Reshaping a minibinder against the Pam3 plug gp18 domain

The target was the cyanophage baseplate Pam3 plug gp18 domain-containing protein from Acetobacteraceae, or possibly one domain of it: MSLYTIPLSATAPQTVTATLSGQSCTIDLDWRPQYGLFMSVTLNGNTLCSGRLCLNDTPIIRRVGTALPGDLYFHDTQGNADPELSGLGTRWELIFNTEIS

The starting design was an 89-residue minibinder: EVYLEPVESSGEDVDISDELLEQLQRIVRVHASASPFNIVQIAKSLYILEKLEPEFVIDPFPEGDEPYIELEKADGSSVRFRIVPDENQ

Backbone model:
């Protein structure tokens, strides 16, 4: 089992580039005050998901047959709340897990 | 009452069974009749439903102040339903 933590800033909009399983991923985060945190993921220029609401401990991409062997989710290190902007990268860690896709 | 109105499809046509549509309508009747919309509870209920519908990823998709539900297949084709609020609020 391999879990990787992706560093984030407590800001939005935010674009993070990460190498996940040897592949270039672009992660775009957008905060909508009435709704919460949304993520879009691109793998080597190919969109894997757009505008997914981020919930605690819930896989984000969830799409079958992608070239990314794993999925992303946020984890609340202090409870079981869904991600909030001011705690991105600290209270809420973005995790890539290679065993859940 | 709150109901779902199909809006547009992307990619190939996406067929939604009557049973799936009824389950989607049940979710919005429970969680979208209140103001403000409880989009997080809708998303959690959709995730549970998604486990019974392995063909789709099912998410709320807010655009501006209007919430939608999107069902997306592995080939990227999708269909959206607008959540139409109850006018007797």
């Amino acid at each position: 089992m391999s879990l990787y933590t992706i560093p984030l800033s407590a800001t939005a909009p935010q674009t993070v580039t990460a190498t996940l399983s040897g592949q270039s991923c672009t992660i775009d985060l957008d905060w909508r005050p009435q709704y919460g945190l949304f993520m879009s993921v691109t793998l080597n220029g190919n969109t894997l998901c757009s505008g997914r609401l981020c919930l605690n401990d819930t896989p984000i991409i969830r799409r079958v047959g992608t070239a990314l062997p794993g999925d992303l989710y946020f984890h609340d290190t202090q409870g079981n709340a869904d991600p909030e902007l001011s705690g991105l990268g600290t209270r809420w860690e973005l995790i890539f897990n290679t065993e859940i896709s | 009452e709150v109901y779902l109105e199909p809006v547009e499809s992307s990619g190939e046509d996406v067929d939604i069974s009557d049973e799936l549509l009824e389950q989607l309508q049940r979710i919005v009747r429970v969680h979208a009749s209140a103001s403000p919309f409880n989009i997080v509870q809708i998303a959690k209920s959709l995730y549970i439903l998604e486990k019974l519908e392995p063909e789709f990823v099912i998410d709320p998709f807010p655009e501006g102040d209007e919430p939608y539900i999107e069902l997306e297949k592995a080939d990227g084709s999708s269909v959206r339903f607008r959540i139409v609020p109850d006018e007797n609020q």

The site on the target included strand residues R32, Y35, F38, R52 and L53, plus loop residues L55, T58, R62, R63 and D82. The binder met it mainly with its second helix and its second and third strands. All structures and binding effects here were computed, not measured. Each design was built on and compared with the template, meaning the best design so far.

The first design was V40→K + P67→F. V40, in the binder's second helix, only grazed target Y35, L53, L55 and D82, while P67, in the third strand, had no steady contact. This variant was predicted to bind more strongly, and it became the template. K40 packed on target L55 and formed a salt bridge with D82, and F67 packed on Y35. Either the charge pair or the aromatic contact could explain the gain.

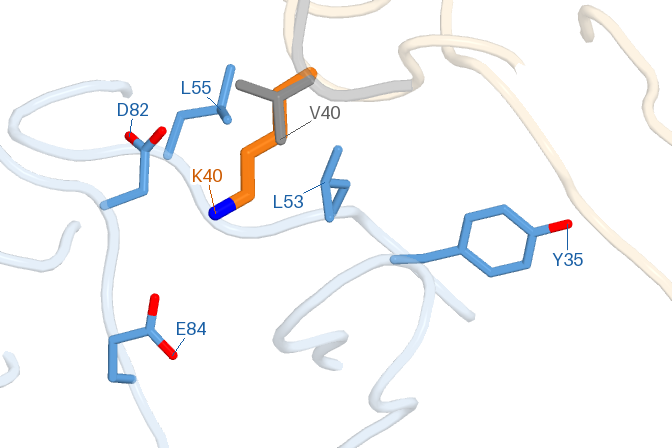
V40→K near target L55 and D82, with the old side chain gray, the new one orange and target residues blue. The close-ups each come from a single predicted structure, whose polar contacts are dashed; a bond that most other predictions lack is treated as absent in the text.

Next came I39→S + Y47→Q + D59→E + F67→M. I39 and F67 had packed on target Y35, Y47 on T58 and R62, and D59 had paired with R52 and R62. With these changes, the binder was expected to bind far less tightly. S39 traded packing for a hydrogen bond to the target's Y35 backbone, Q47 hardly reached its partners, and E59 lost the R52 salt bridge, though M67 still touched Y35. Lost hydrophobic packing plausibly contributed.

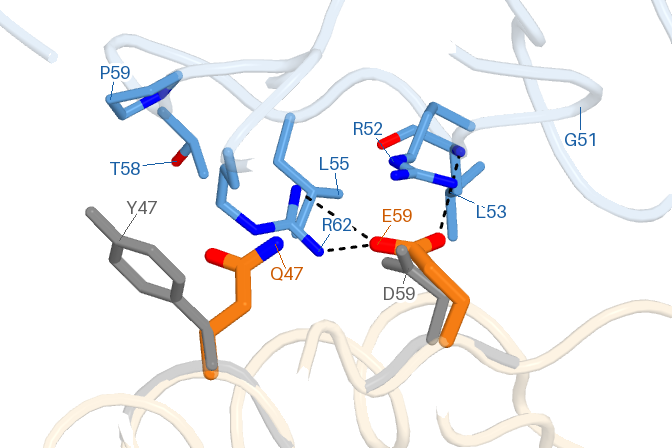
D59→E and Y47→Q near target R52, T58 and R62.

I39→V + K40→E altered helix neighbors that had covered target Y35 and L53, and L55 and D82, respectively. For binding, the pair was predicted to be strongly detrimental. V39 kept only Y35, and E40 put a negative charge beside target D82, so repulsion was a likely cause. The binder's D59 also lost its bridge to target R52.

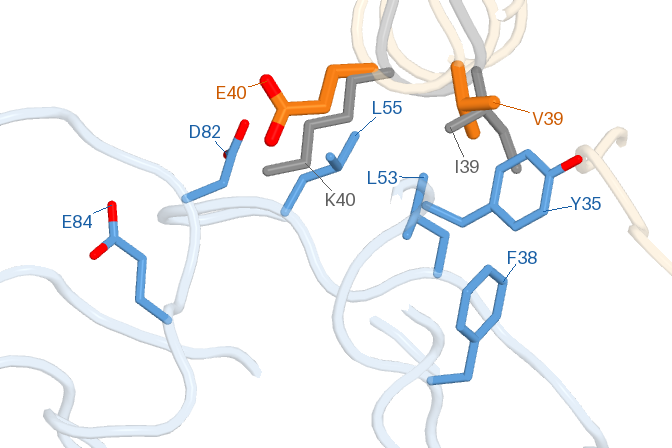
K40→E and I39→V near target Y35, L53 and D82.

In A43→S + V57→A + P62→L, A43 had brushed target L53 and L55, V57 had packed on R62, and P62 had sat against R32, Y35 and F38. The result was predicted to be a poorer binder than the template. S43 remained marginal and A57 barely reached target R62. L62 gained a backbone hydrogen bond with target G51 but left Y35, and the binder's E72 lost its bridge to R52. The new contacts apparently did not repay the losses.

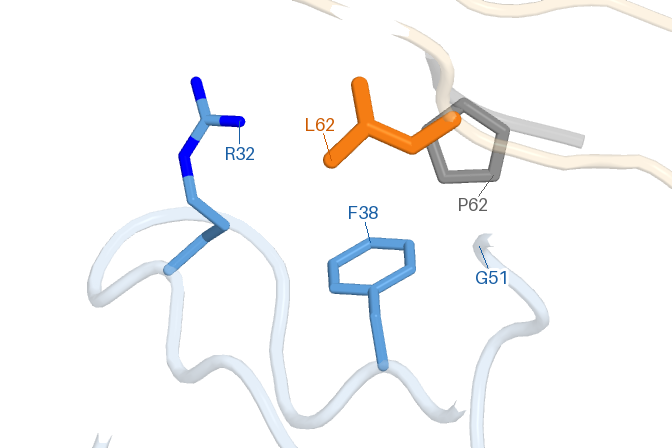
P62→L near target R32, F38 and G51, with the old binder laid onto the new pose.

A43→Y + E72→D replaced that same lightly touching alanine and a third-strand glutamate paired with target R52. With both made, the binder was predicted to bind much worse. Y43 packed on target L53, L55 and T58 and hydrogen-bonded to R62, and D72 kept its bridge. However, the binder's K44 and D59 lost their bridges to target D82 and R52, perhaps because the bulky ring shifted the fit.

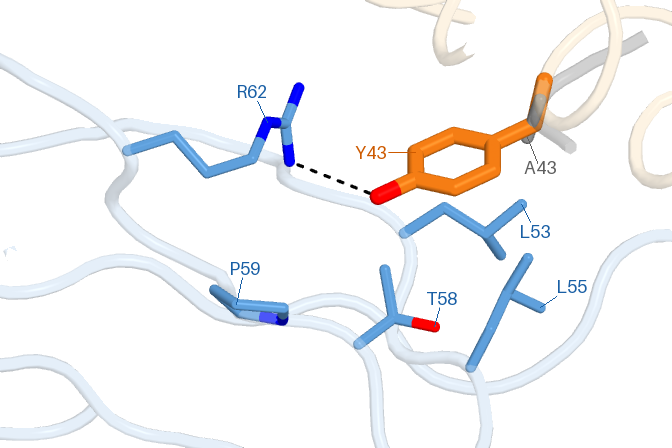
A43→Y near target L53, L55, T58 and R62.

Of the residues in E5→R + K44→R + P85→L, only K44 had steadily touched the target, packing on L55 and pairing with D82. Binding was expected to stay about level, and the template was kept. R44 made the same contacts and the other two made none, suggesting that either positive side chain suited position 44.

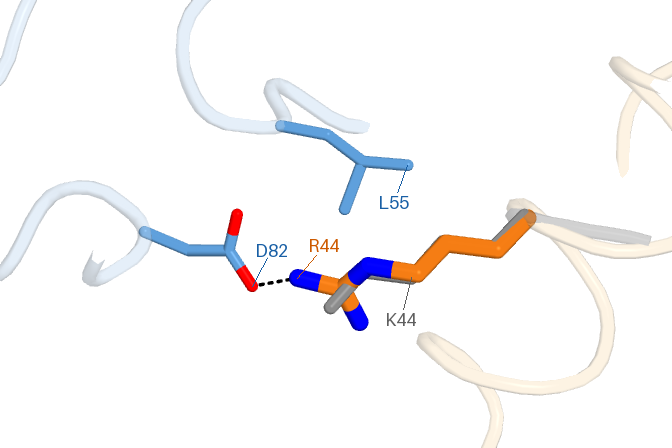
K44→R near target L55 and D82.

I39→E + Y47→D + E50→L + E72→K changed residues that had packed on target Y35, L53, T58 and R62, with E50 and E72 also bridging to R62 and R52. This variant was predicted to bind far less strongly. No reliable pose emerged, so new contacts could not be read. Charging two packing positions while removing two acids that faced arginines was plausibly too disruptive.

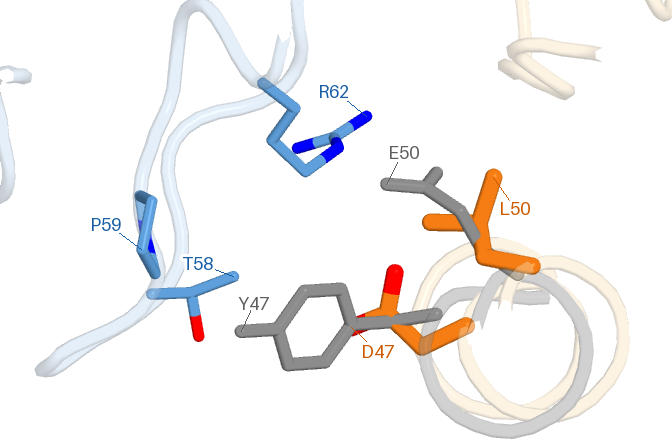
Y47→D and E50→L near target T58, P59 and R62.

Then came Q25→V + I39→L + Y47→I + P60→V. Q25 had no steady contact, I39 lay on target Y35 and L53, Y47 lay on T58 and R62, and P60 skimmed L53. The binder was expected to bind more tightly, and all four changes entered the template. L39 additionally reached target F38, I47 kept the tyrosine's partners, and neither valine made steady contact. The binder's I58 gained a backbone hydrogen bond to target R62 and E72 a bridge to R63, although D59 lost R62. Better hydrophobic fit may have helped, but no change was tested alone.

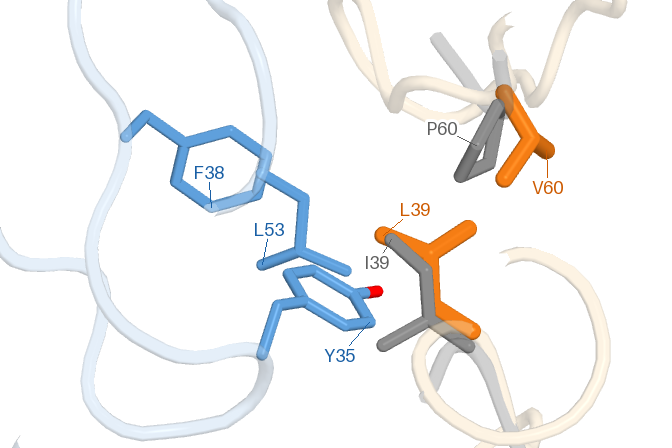
I39→L and P60→V near target Y35, F38 and L53.

D59→E + F67→W enlarged the aspartate paired with target R52 and the ring resting on Y35. The combination was predicted to be very detrimental to binding. Yet E59 bridged to both target R52 and R62 and hydrogen-bonded to the L53 backbone, while W67 still packed on Y35. The contacts did not explain the drop.

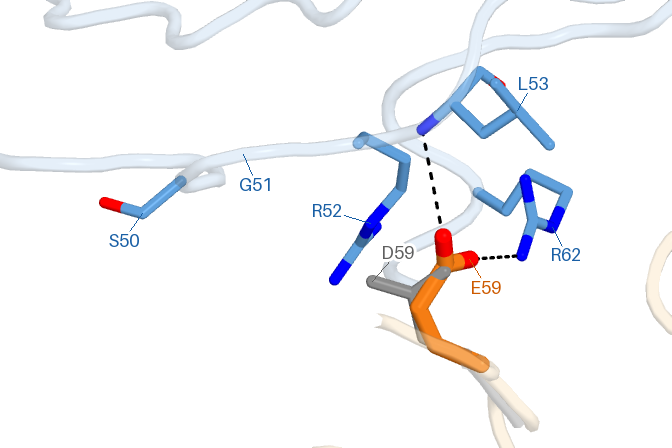
D59→E near target R52, L53 and R62.

E8→L + K44→R combined a loop position lacking steady contact with the lysine on target L55 and D82. It was predicted to leave binding essentially unchanged, so the template stayed. L8 made no steady contact and R44 again stood in for lysine. The binder's I47 slipped off target T58 at no apparent cost.

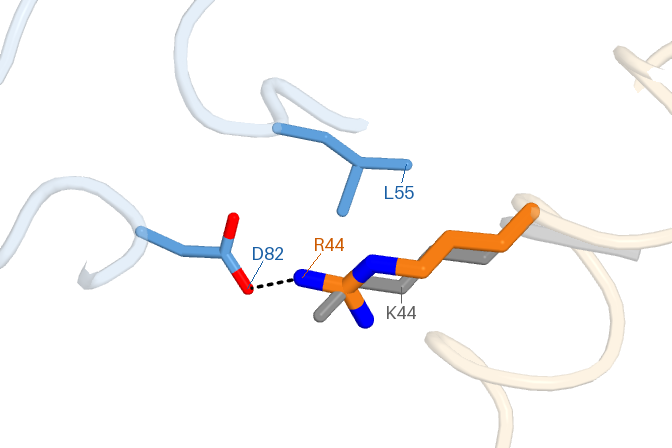
K44→R beside target L55 and D82.

E50→D + P62→D + E72→D replaced the glutamate on target R62, the proline on R32, Y35 and F38, and the glutamate bridging R52 and R63. So changed, the binder was expected to bind much worse. D50 and D72 hardly touched their arginines, probably for lack of reach. D62 gained a salt bridge with target R32 but gave up the packing on the aromatic rings.

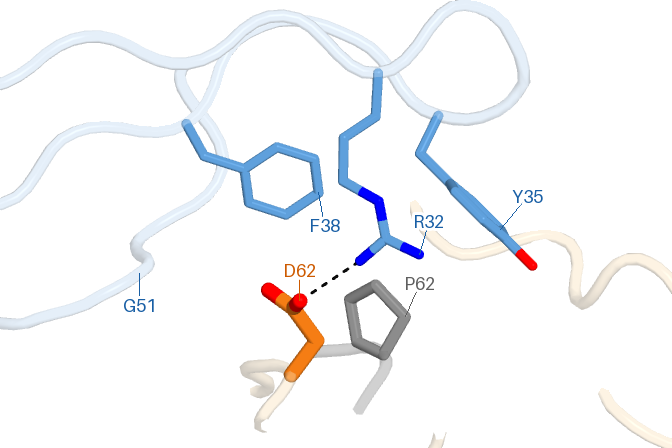
P62→D near target R32, Y35 and F38.

In P36→D + K40→E + I47→Y + I58→L, P36 had grazed target Q34, K40 had paired with D82, I47 had packed on T58 and R62, and I58 had bonded to R62 through its backbone. Predicted binding decreased relative to the template. D36 had no steady contact, Y47 added target P59, and L58 kept the backbone bond. E40 again faced target D82 with a like charge, the likeliest culprit.

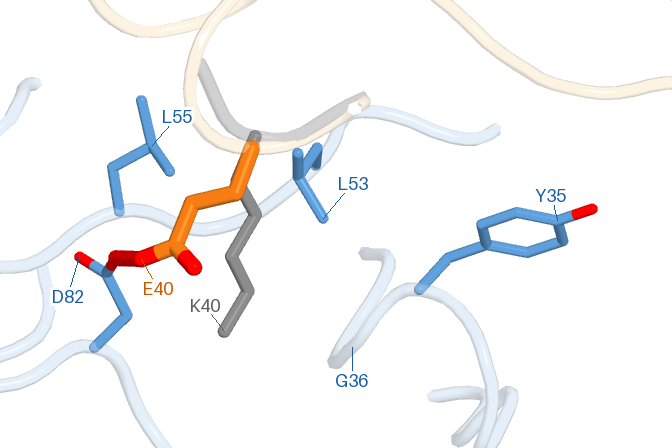
K40→E near target L55 and D82.

L39→K + K44→E changed the leucine on target Y35, F38 and L53 and the lysine on L55 and D82. The variant was predicted to bind far less strongly, and the model could not place it with confidence. A charge in the hydrophobic patch and an acid facing target D82 were both plausible causes.

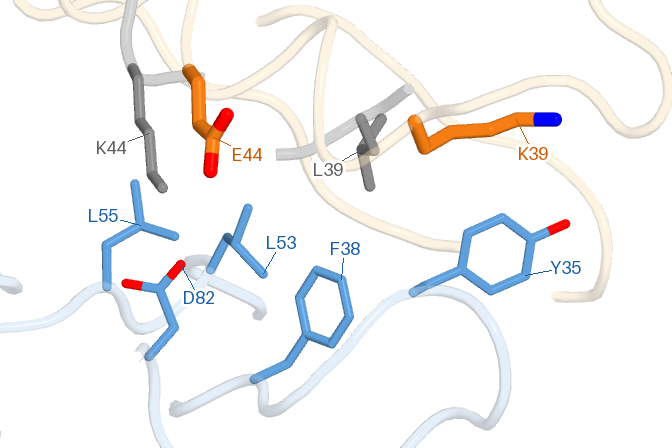
L39→K and K44→E near target Y35, F38, L55 and D82.

K44→R + L46→F + E70→R joined the lysine on target L55 and D82 with two positions lacking steady contact. The binder was expected to bind more tightly, and this became the template. R44 kept the lysine's contacts and F46 made none. R70 hydrogen-bonded to the target's S50 backbone despite lying near the positive R52. The binder's A74 regained a backbone bond to target R63, while L39 lost F38 and L53. Since K44→R had looked neutral before, the gain likely came from R70, an indirect effect of F46, or both.

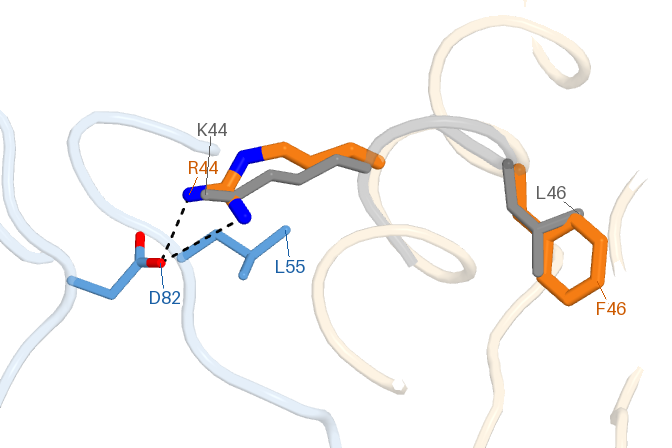
K44→R and L46→F, with target L55 and D82.

In L24→I + A32→S + P36→M, only the loop residue P36 had packed on the target, at Q34. The set was predicted to be roughly neutral for binding and was not kept. None of the new residues made steady contact, so the touch on target Q34 seemed dispensable.

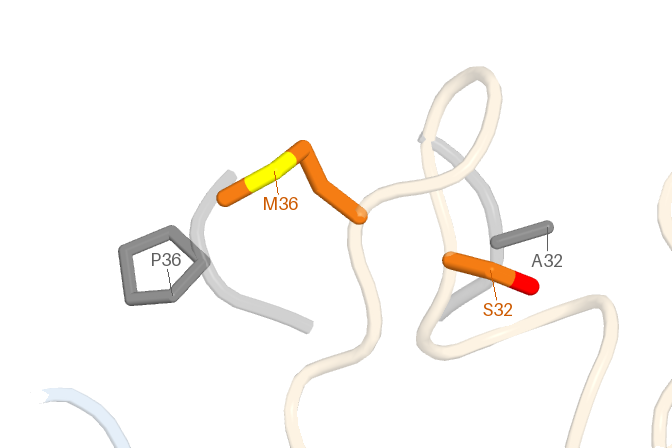
P36→M and A32→S, with the old binder laid onto the new pose and no target residue close enough to draw.

I58→A + D59→E + E72→S + D75→N changed the residue whose backbone bonded to target R62, both acids paired with R52, and a loop residue brushing R63. This was predicted to make a much poorer binder. E59 kept its bridge, but A58 lost the backbone bond, and S72 and N75 had no steady contact. Removing acids from this arginine-rich edge probably hurt, though E59 was also a recurring suspect.

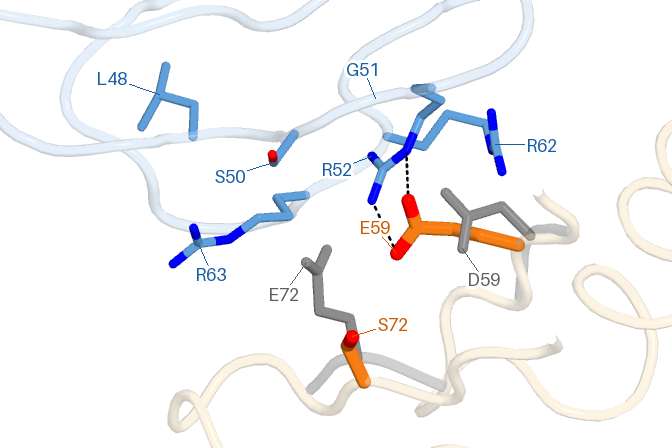
D59→E and E72→S near target R52, R62 and R63.

P6→L + L52→I involved first-strand and second-helix positions with no steady target contact. With both made, the binder was expected to bind about equally well, and the template stood. Neither replacement engaged the target, which probably explained the indifference.

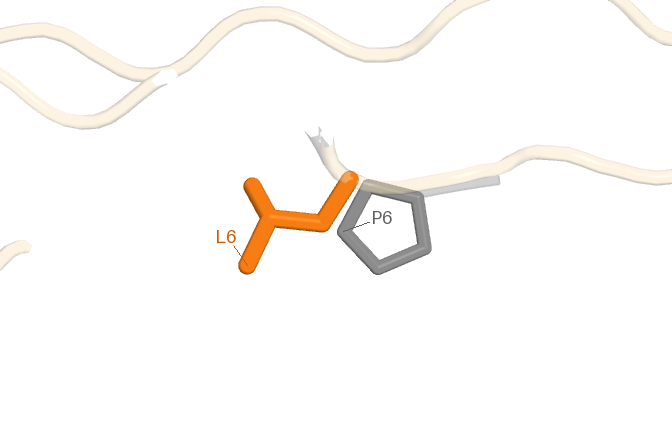
P6→L, with no target residue close enough to draw.

F37→E + L39→V + F67→M + E72→D changed three residues around target Y35 (F37 only grazed it) and the glutamate paired with R52. Binding was expected to fall far below the template's. E37 had no steady contact, but V39 and M67 still packed on target Y35 and D72 still bridged to R52. The contacts explained little, though the smaller side chains may have covered the tyrosine less well.

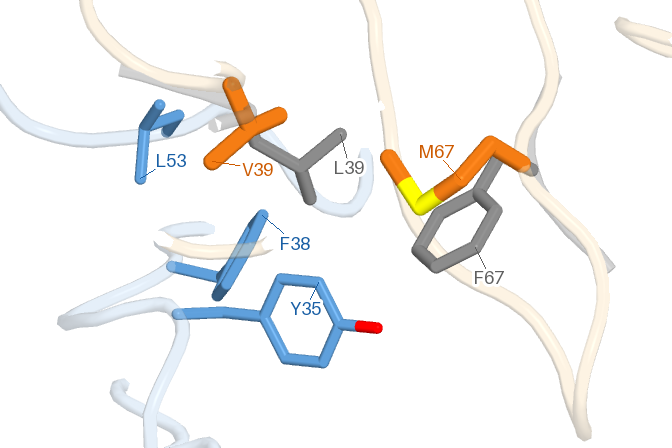
L39→V and F67→M near target Y35, F38 and L53.

Y68→F + R80→K made conservative swaps at strand positions without steady target contact. This variant was predicted to bind about as strongly, and it was not adopted. Neither new residue engaged the target, and the binder's I58 lost its backbone bond to target R62 without evident cost.

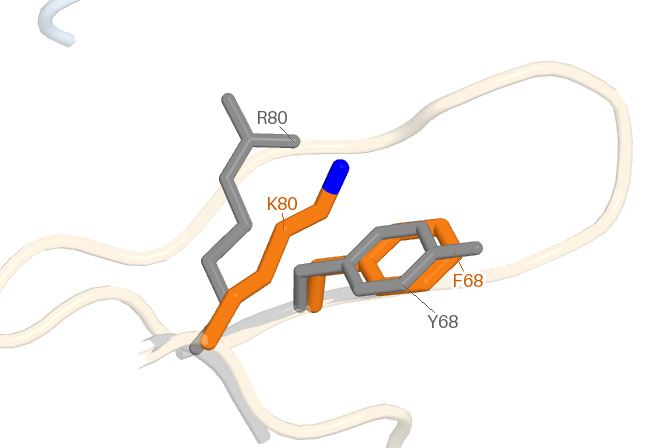
Y68→F and R80→K, with no target residue close enough to draw.

The best design overall thus carried Q25→V + I39→L + V40→K + K44→R + L46→F + Y47→I + P60→V + P67→F + E70→R. It had a confidently modelled interface and was predicted to bind far better than the start. Its sequence was: EVYLEPVESSGEDVDISDELLEQLVRIVRVHASASPFNLKQIARSFIILEKLEPEFVIDVFPEGDEFYIRLEKADGSSVRFRIVPDENQ

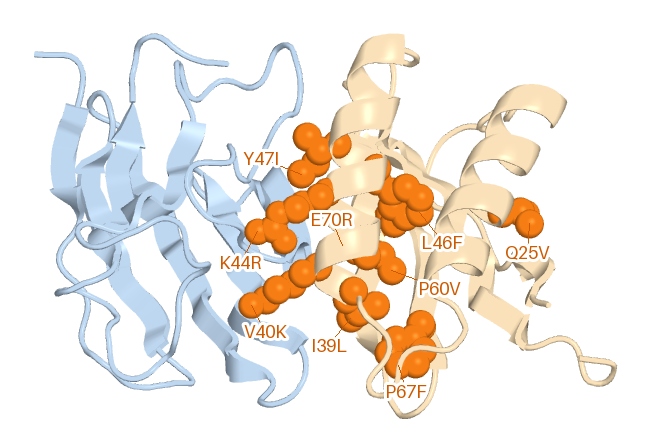
The final complex, with the target pale blue, the binder pale orange and side chains that differ from the start as orange spheres.

Since changes always came in groups, the preferences for single positions remained inferences. Around target Y35 and F38, the predictions favored nonpolar binder residues: leucine at 39, proline at 62 and phenylalanine at 67. Facing target L55 and D82, they favored long, positive side chains, lysine at 40 and lysine or arginine at 44. Along target R52, R62 and R63, they favored glutamate at 50 and 72, aspartate at 59, and hydrophobic packing from I47 and V57. R70, reaching the target's S50 backbone, was a possible extra.

The predictions argued against acids facing target D82, valine or polar residues at binder position 39, tyrosine at 43, and methionine or tryptophan at 67. Even subtle swaps deserved caution, because every design containing D59→E or E72→D was predicted to bind far worse, sometimes with its salt bridges intact.